Client: The target is a TIGR02450 family Trp-rich protein from Pseudomonadota, possibly just one domain of it: MASKTCEAAVTSISPAVRFAQSNRVSPKKLLLSKWTAVQPERKEKHFLVTKVFEPEIVGQAIVEIELEAAMTGRKVCMPWRELKSRERWRQGWL

My starting design is an 86-residue minibinder: QPLSAEEAAKIYFRIYKQNSPKVKKQVVKKAAKFKSDYPPGFGAAFYQAMLKIAKKNPDDKEAKKFLKAFEKEVKKDPELAKYLNQ

Modelled complex:
Amino acid sequence: MASKTCEAAVTSISPAVRFAQSNRVSPKKLLLSKWTAVQPERKEKHFLVTKVFEPEIVGQAIVEIELEAAMTGRKVCMPWRELKSRERWRQGWL
Amino acid sequence: QPLSAEEAAKIYFRIYKQNSPKVKKQVVKKAAKFKSDYPPGFGAAFYQAMLKIAKKNPDDKEAKKFLKAFEKEVKKDPELAKYLNQ
């Protein structure tokens, strides 16, 4: 067997069900919110939103955010909507 | 591995030091809400960890400012102020 853990930590949820399930995220409440990576890499499991890039342009442009890995201090920029994915993120430091 | 109160304190001190005054105020407010966002005892442990960090780094004026601001913010809520006396 090439992998003994191929059944993974993810339960028997179909892709369609996971796309329909999302974290409730408000960009107004993101600053300093706590997040857990579902599949952590490099021991970077816990993150904190340290910056919210608000648009000054006409209307409600997509806002990028900066997350900081709690243990390493590494900073990652991404669209805030990435936090909606329950396949990648859980709210809180779990 | 879940984060301990000590690890959380180290993170909040680092974030406080590295950010603008506006963000520093938000960091203090979020830290003060640990009692309401965490099980009983975590907030007290977080405060004790902040005291330890400040004591070990007596020349770190930013750490002392954060601690003082945290205590002031917690005292605004009588329910939160109780755990400062633990």

How does it sit?

Consultant: Every structure and binding outcome here comes from computation, with nothing measured. The binder's L3 rests on the target's H46 and W93. Along its first helix, I11 meets A70 and W93, Y12 meets W93, and I15 meets L48, while R14 forms a salt bridge with E68 and a hydrogen bond to the A70 backbone. On its second helix, Q26 touches the target's L31, and V27 and K30 touch L32. The binder's Y38, in a loop, lies against K34.

Client: Each trial builds on the best design so far, which I'll call the reference. The binder's V27 rests on the target's L32. How does binding shift, if at all, with V27R?

Consultant: The prediction shifts downward, and the variant finds no reliable pose. A long, charged arginine is probably a poor substitute for a compact hydrophobic group beside leucine. V27 stays.

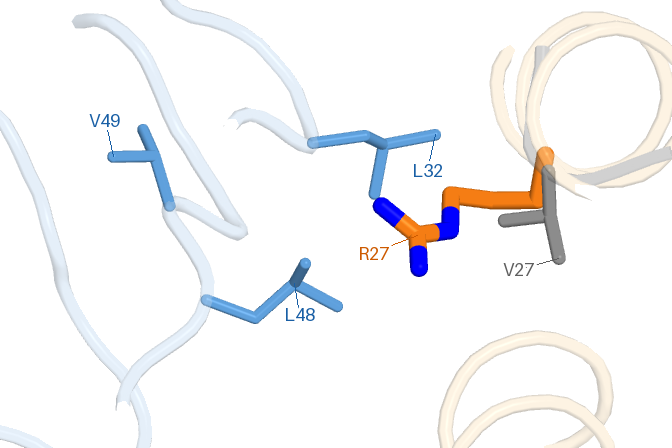
V27R laid onto the earlier design's pose near L32, L48 and V49, with the old side chain gray, the new one orange and target residues blue. The close-ups each come from a single predicted structure, whose polar contacts are dashed; the description keeps to bonds found in a majority of the models.

Client: The binder's K30 also leans on L32. What does K30E do to target engagement?

Consultant: Stronger engagement is predicted. Glutamate keeps the L32 contact and adds a salt bridge with the target's K34. Facing that lysine with an opposite charge likely explains the gain. K30E enters the reference.

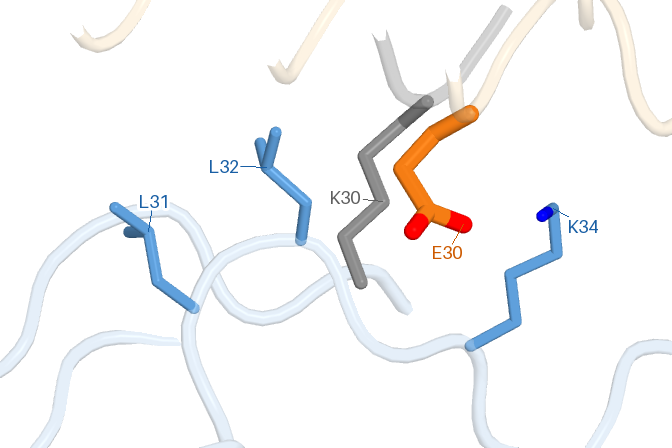
K30E with the target's L31, L32 and K34.

Client: In the first helix, I11 lies against the target's A70. How does I11T stack up against the reference?

Consultant: Ahead of it in predicted binding, so the swap is kept. Threonine still touches A70 and also hydrogen bonds to its backbone, although the binder's I15 loses contact with L48. A small, branched side chain with a hydroxyl seems well suited to this stretch of target loop.

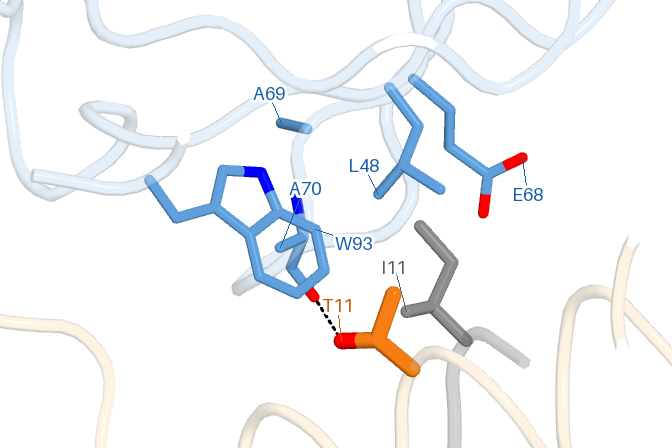
I11T with the target's L48, E68, A69, A70 and W93.

Client: V23, in the second helix, only grazes the target's L32. Does V23A shift binding?

Consultant: It shifts sharply downward in the prediction, and no dependable pose emerges. So light a contact doesn't explain so large a loss. Valine may help the helix sit properly, and it stays.

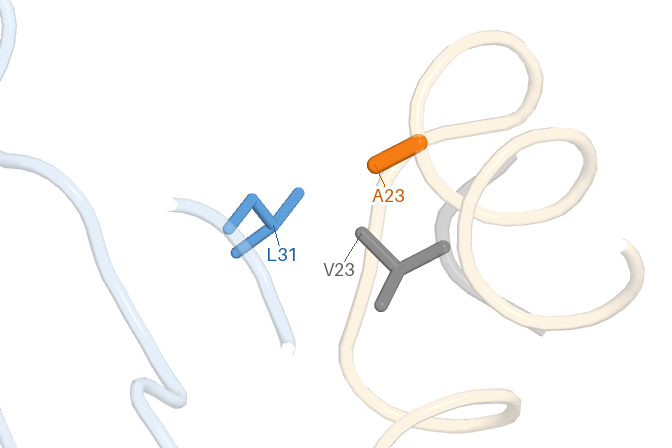
V23A near the target's L31.

Client: The binder's E7 touches the target's M71. What is the consequence of E7D?

Consultant: Probably stronger engagement, by the prediction. Aspartate offers the same charge on a shorter side chain and still touches M71, so the contacts don't reveal why it helps. D7 joins E30 and T11 in the reference.

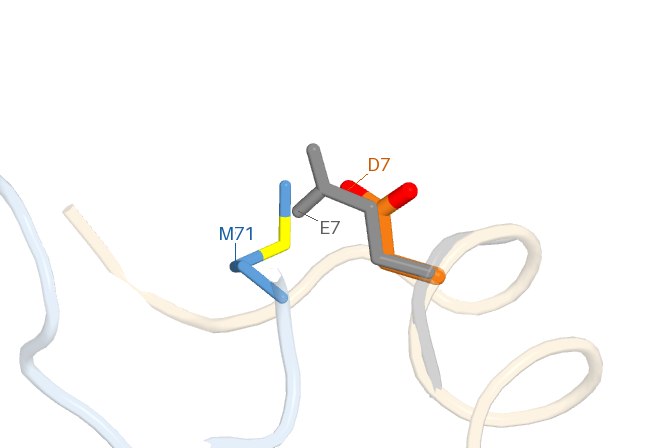
E7D beside the target's M71.

Client: The binder's loop residue Y38 now just brushes the target's K34 and W93. How does Y38I compare with the reference?

Consultant: Far behind it in predicted binding. I38 makes a backbone hydrogen bond to K34, and the binder's I15 picks up T50. But I15 leaves E68, D7 leaves M71, and R14 loses its hydrogen bond to the A69 backbone. Those scattered losses suggest the aromatic ring helps seat the whole binder. Y38 is retained.

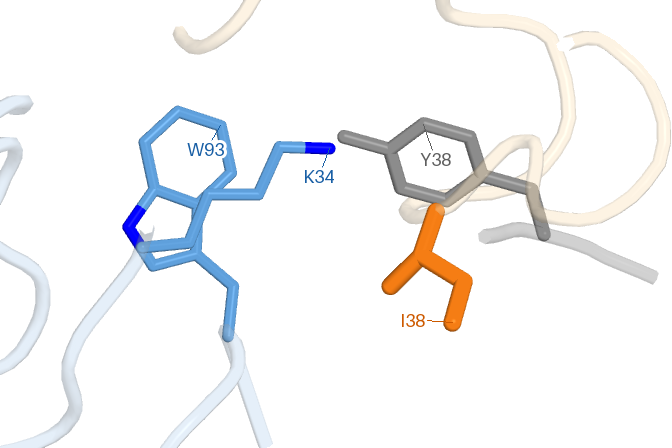
Y38I with the target's K34 and W93.

Client: Back at binder position 30, glutamate rests on L32. Which way does binding move with E30Y?

Consultant: Downward, in the prediction. Tyrosine also rests on L32, while the binder's Q26 loses its contact there. Covering the leucine seems insufficient, and the missing negative charge near the target's K34 may be the cost. E30 remains.

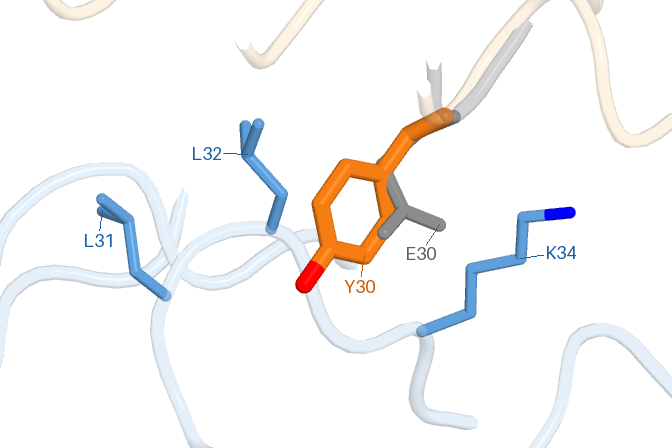
E30Y with the target's L31, L32 and K34.

Client: Take V23 again, with its light touch on L32. What would V23M do to engagement?

Consultant: Much weaker engagement is predicted, even though methionine settles against the target's L31 and L32. Extra contact doesn't guarantee a better design. With both a smaller and a longer side chain faring badly, I infer a narrow shape requirement. The reference is unchanged.

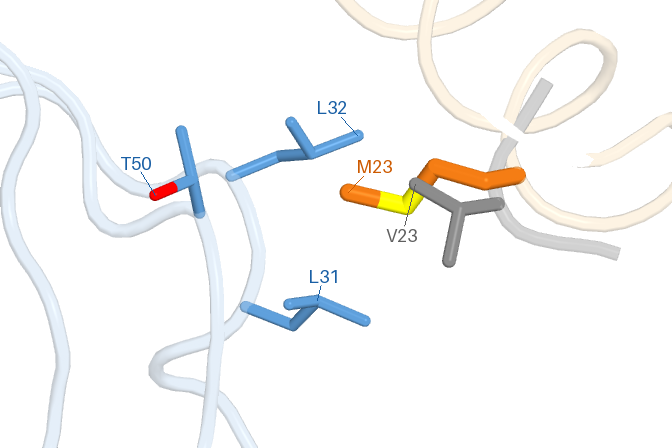
V23M with the target's L31, L32 and T50.

Client: The binder's Q26 hydrogen bonds to the backbone of the target's L31 and lies against L32. Where does Q26L stand against the reference?

Consultant: Roughly level in predicted binding. Leucine gives up the hydrogen bond and only skims L31 and L32, while the binder's I15 regains L48. Either these changes offset each other or the bond contributes little. The reference keeps Q26.

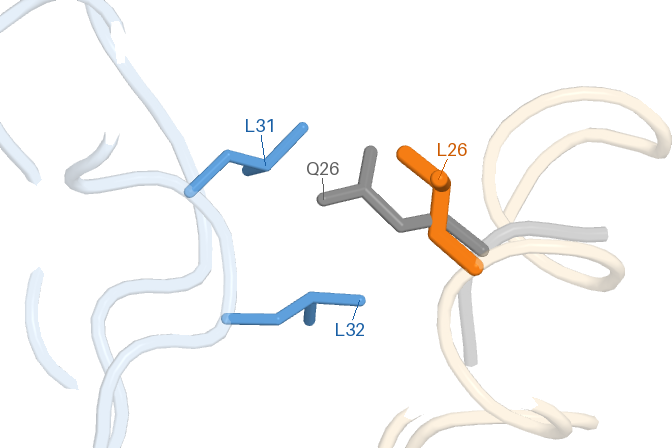
Q26L with the target's L31 and L32.

Client: What about V23I, in place of that same valine at the edge of L32? Is there a shift?

Consultant: The computed shift is downward, though less steep than with alanine or methionine. Isoleucine makes only glancing contact with the target's L31. It shares valine's branching near the backbone, which may soften the loss, but even one extra carbon seems unwelcome. V23 stays.

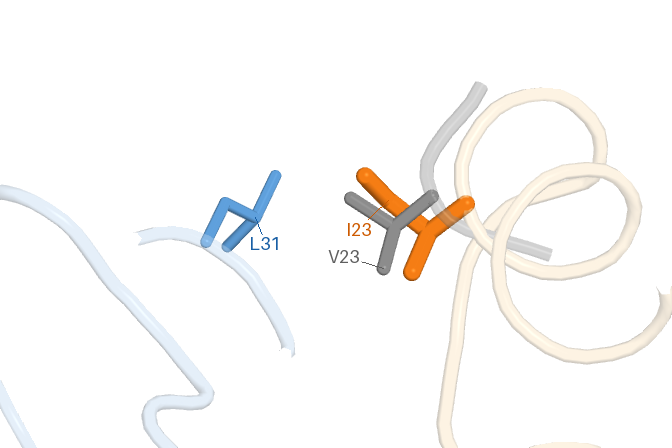
V23I near the target's L31.

Client: The binder's T11 hydrogen bonds to the A70 backbone and touches A70 and W93. What follows for engagement with T11M?

Consultant: Probably no change, according to the prediction. Methionine loses the hydrogen bond but spreads across the target's L48, E68, A70 and W93, while the binder's Q26 comes off L32. Broader packing plausibly makes up for the lost polar contact. T11 holds its place.

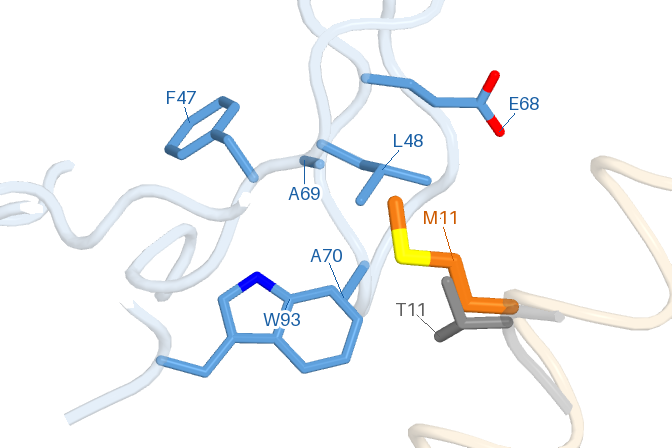
T11M with the target's F47, L48, E68, A69, A70 and W93.

Client: Next door, Y12 hydrogen bonds to the target's K34 and lies against W93. How does Y12T measure up?

Consultant: Its predicted binding falls far behind the reference. The pose shifts, and T12 touches L32 instead. The binder's L3 and D7 both leave M71, and R14 loses its hydrogen bond to the A69 backbone. Threonine has a hydroxyl but lacks tyrosine's reach and flat ring, which likely anchor the helix. Y12 stays.

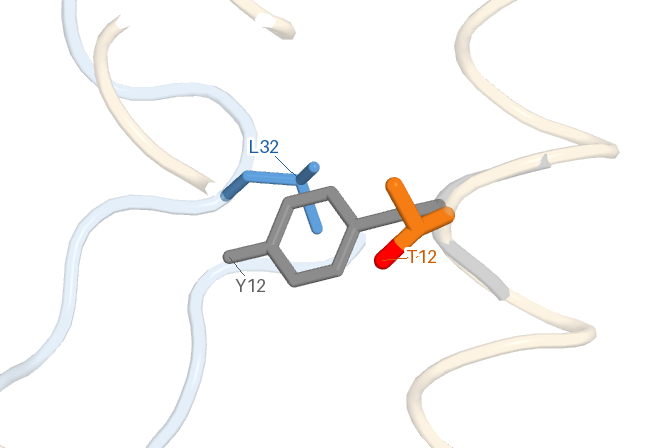
Y12T near the target's L32, with the old binder laid onto the new pose.

Client: A81, in the binder's fifth helix, has no lasting contact with the target. Does binding shift with A81Y?

Consultant: No real shift is predicted. Tyrosine makes no lasting contact either, so the added bulk presumably has nothing on the target to act on. The swap is not carried forward.

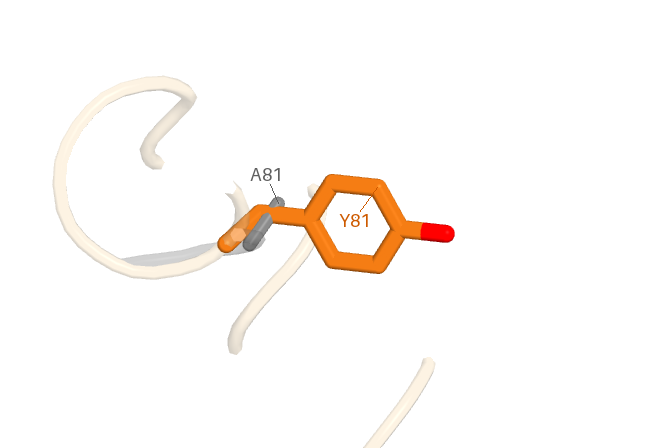
A81Y, with no target residue close enough to be drawn.

Client: The binder's R14 forms a salt bridge with E68, hydrogen bonds to the backbones of A69 and A70, and touches G73. What does R14T mean for engagement?

Consultant: The prediction is far weaker engagement, with no trustworthy pose. Arginine's long side chain ends in a charged group that can donate several hydrogen bonds at once. Short, neutral threonine probably cannot replace that network. R14 is kept.

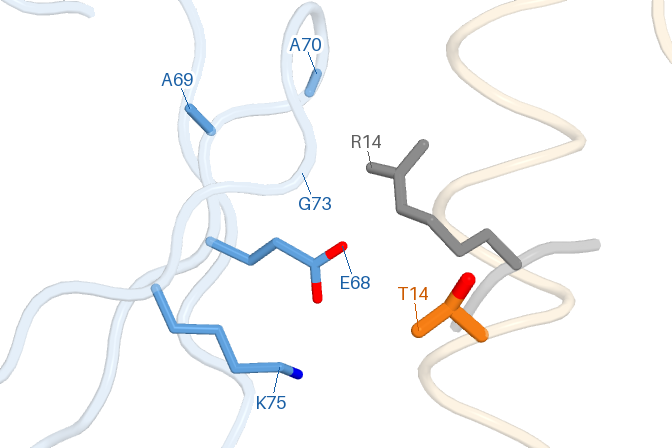
R14T with the target's E68, A69, A70, G73 and K75.

Client: This trial combines I15V, Q18R, Q26L and L51K. Beforehand, I15 touches the target's E68, and Q18 grazes E68 and K75. Q26 hydrogen bonds to the L31 backbone and touches L32, while L51, in the third helix, has no persistent target contact. How does the set stack up?

Consultant: Ahead of the reference in predicted binding, so all four swaps are adopted. V15 rests on T50. R18 forms salt bridges with E66 and E68 and lies against K75, despite their like charges. L26 skims L31 and L32, K51 makes no steady contact, and the binder's L3 and D7 lose M71. The salt bridges are a plausible contributor, and Q26L alone was level, but no single swap can take the credit.

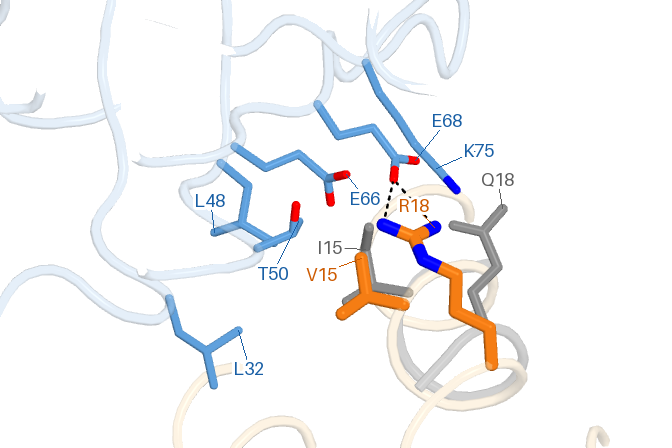
Q18R and I15V with the target's L32, L48, T50, E66, E68 and K75.

Client: Now take T11V, R18K, L26Q and E30K together. T11 touches L48 and A70 and hydrogen bonds to the A70 backbone. R18 pairs with E66 and E68 beside K75, L26 skims L31 and L32, and E30 touches L32 and pairs with K34. How does binding shift?

Consultant: The modelled shift is downward, so none is adopted. V11 touches A70 and W93 without the hydrogen bond. K18 pairs with E68 alone and remains near K75, Q26 grazes L32, and K30 keeps L32 but loses the K34 salt bridge. Elsewhere, the binder's P2 gains L94, D7 gains M71 and V15 gains L48, while Y12 loses L48 and Y38 loses W93. The lost polar contacts may be responsible, though this trial cannot separate the swaps.

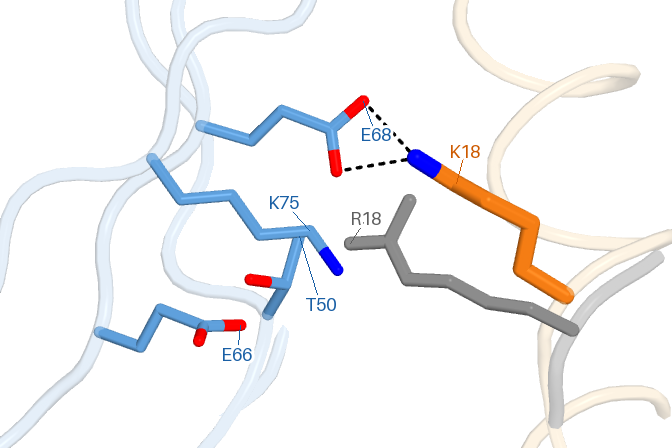
R18K with the target's T50, E66, E68 and K75.

Client: And R18I alone, replacing the arginine that pairs with E66 and E68 and leans on K75? What happens to engagement?

Consultant: Weaker engagement is expected. Isoleucine only brushes K75 and forms no salt bridges, although the binder's T11 gains W93. This isolates position 18 and suggests that attraction to the target's glutamates outweighs repulsion from its lysine. R18 stays.

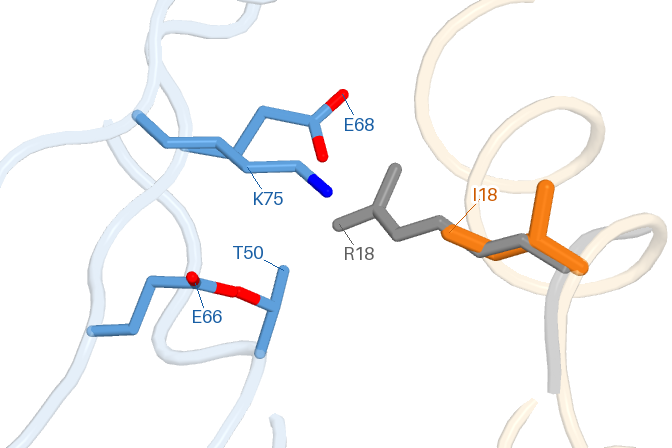
R18I with the target's T50, E66, E68 and K75.

Client: At the binder's tip, Q1 lightly touches the target's K45, H46 and L94. How does Q1G compare with the reference?

Consultant: About even in predicted binding. Glycine still grazes K45 and H46, suggesting that the glutamine side chain adds little. The reference keeps Q1.

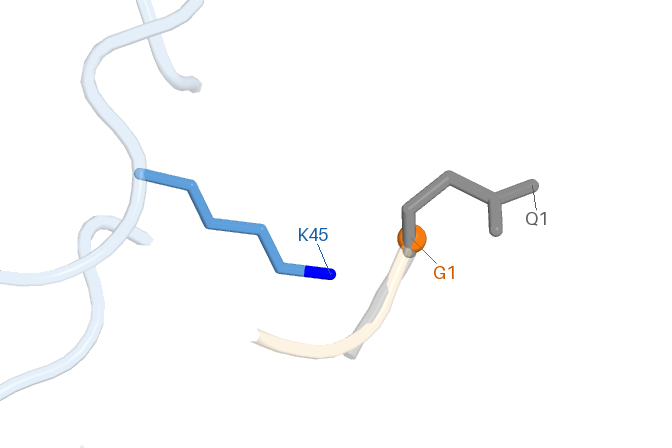
Q1G near the target's K45.

Client: Which design comes out best overall?

Consultant: The one carrying E7D, I11T, I15V, Q18R, Q26L, K30E and L51K. Its predicted binding is far better than the starting design's, and its interface is modelled with confidence. Its sequence is: QPLSAEDAAKTYFRVYKRNSPKVKKLVVKEAAKFKSDYPPGFGAAFYQAMKKIAKKNPDDKEAKKFLKAFEKEVKKDPELAKYLNQ

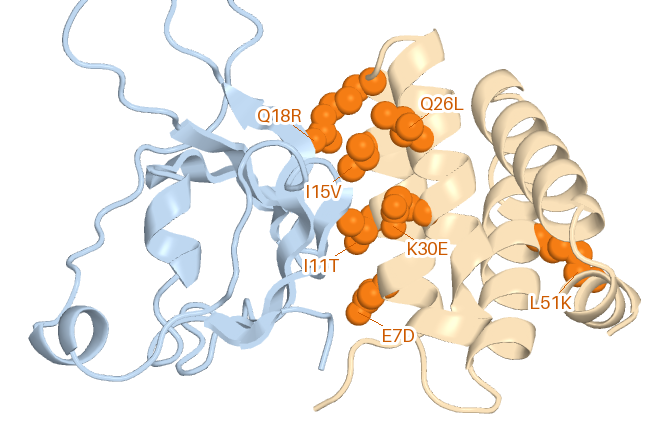
The whole final complex, with the target pale blue, the binder pale orange and the side chains that differ from the start as orange spheres.

Client: So what does this target want from a binder?

Consultant: The predictions favor matching charges around a hydrophobic patch. Arginines at binder positions 14 and 18 serve the target's E68, with R14 also reaching the A69 and A70 backbones and R18 reaching E66. The target's K34 suits acidic partners: glutamate at 30, joined in the final design by D37.

On the hydrophobic patch, the predictions favor tyrosine at 12, against L48 and W93, and at 38, against W93. The binder's L3 and A8 also touch W93, and V15 covers T50, though none is tested alone. Position 11 takes threonine for a hydrogen bond to the A70 backbone, or methionine for wider packing. Near L32, valine is preferred at 23 and 27. Aspartate beats glutamate at 7 for unclear reasons, while 1, 26 and 81 tolerate the swaps tried.

The predictions argue against removing either arginine or either tyrosine, giving up the negative charge at 30, putting arginine at 27, or resizing position 23, however light its contact looks.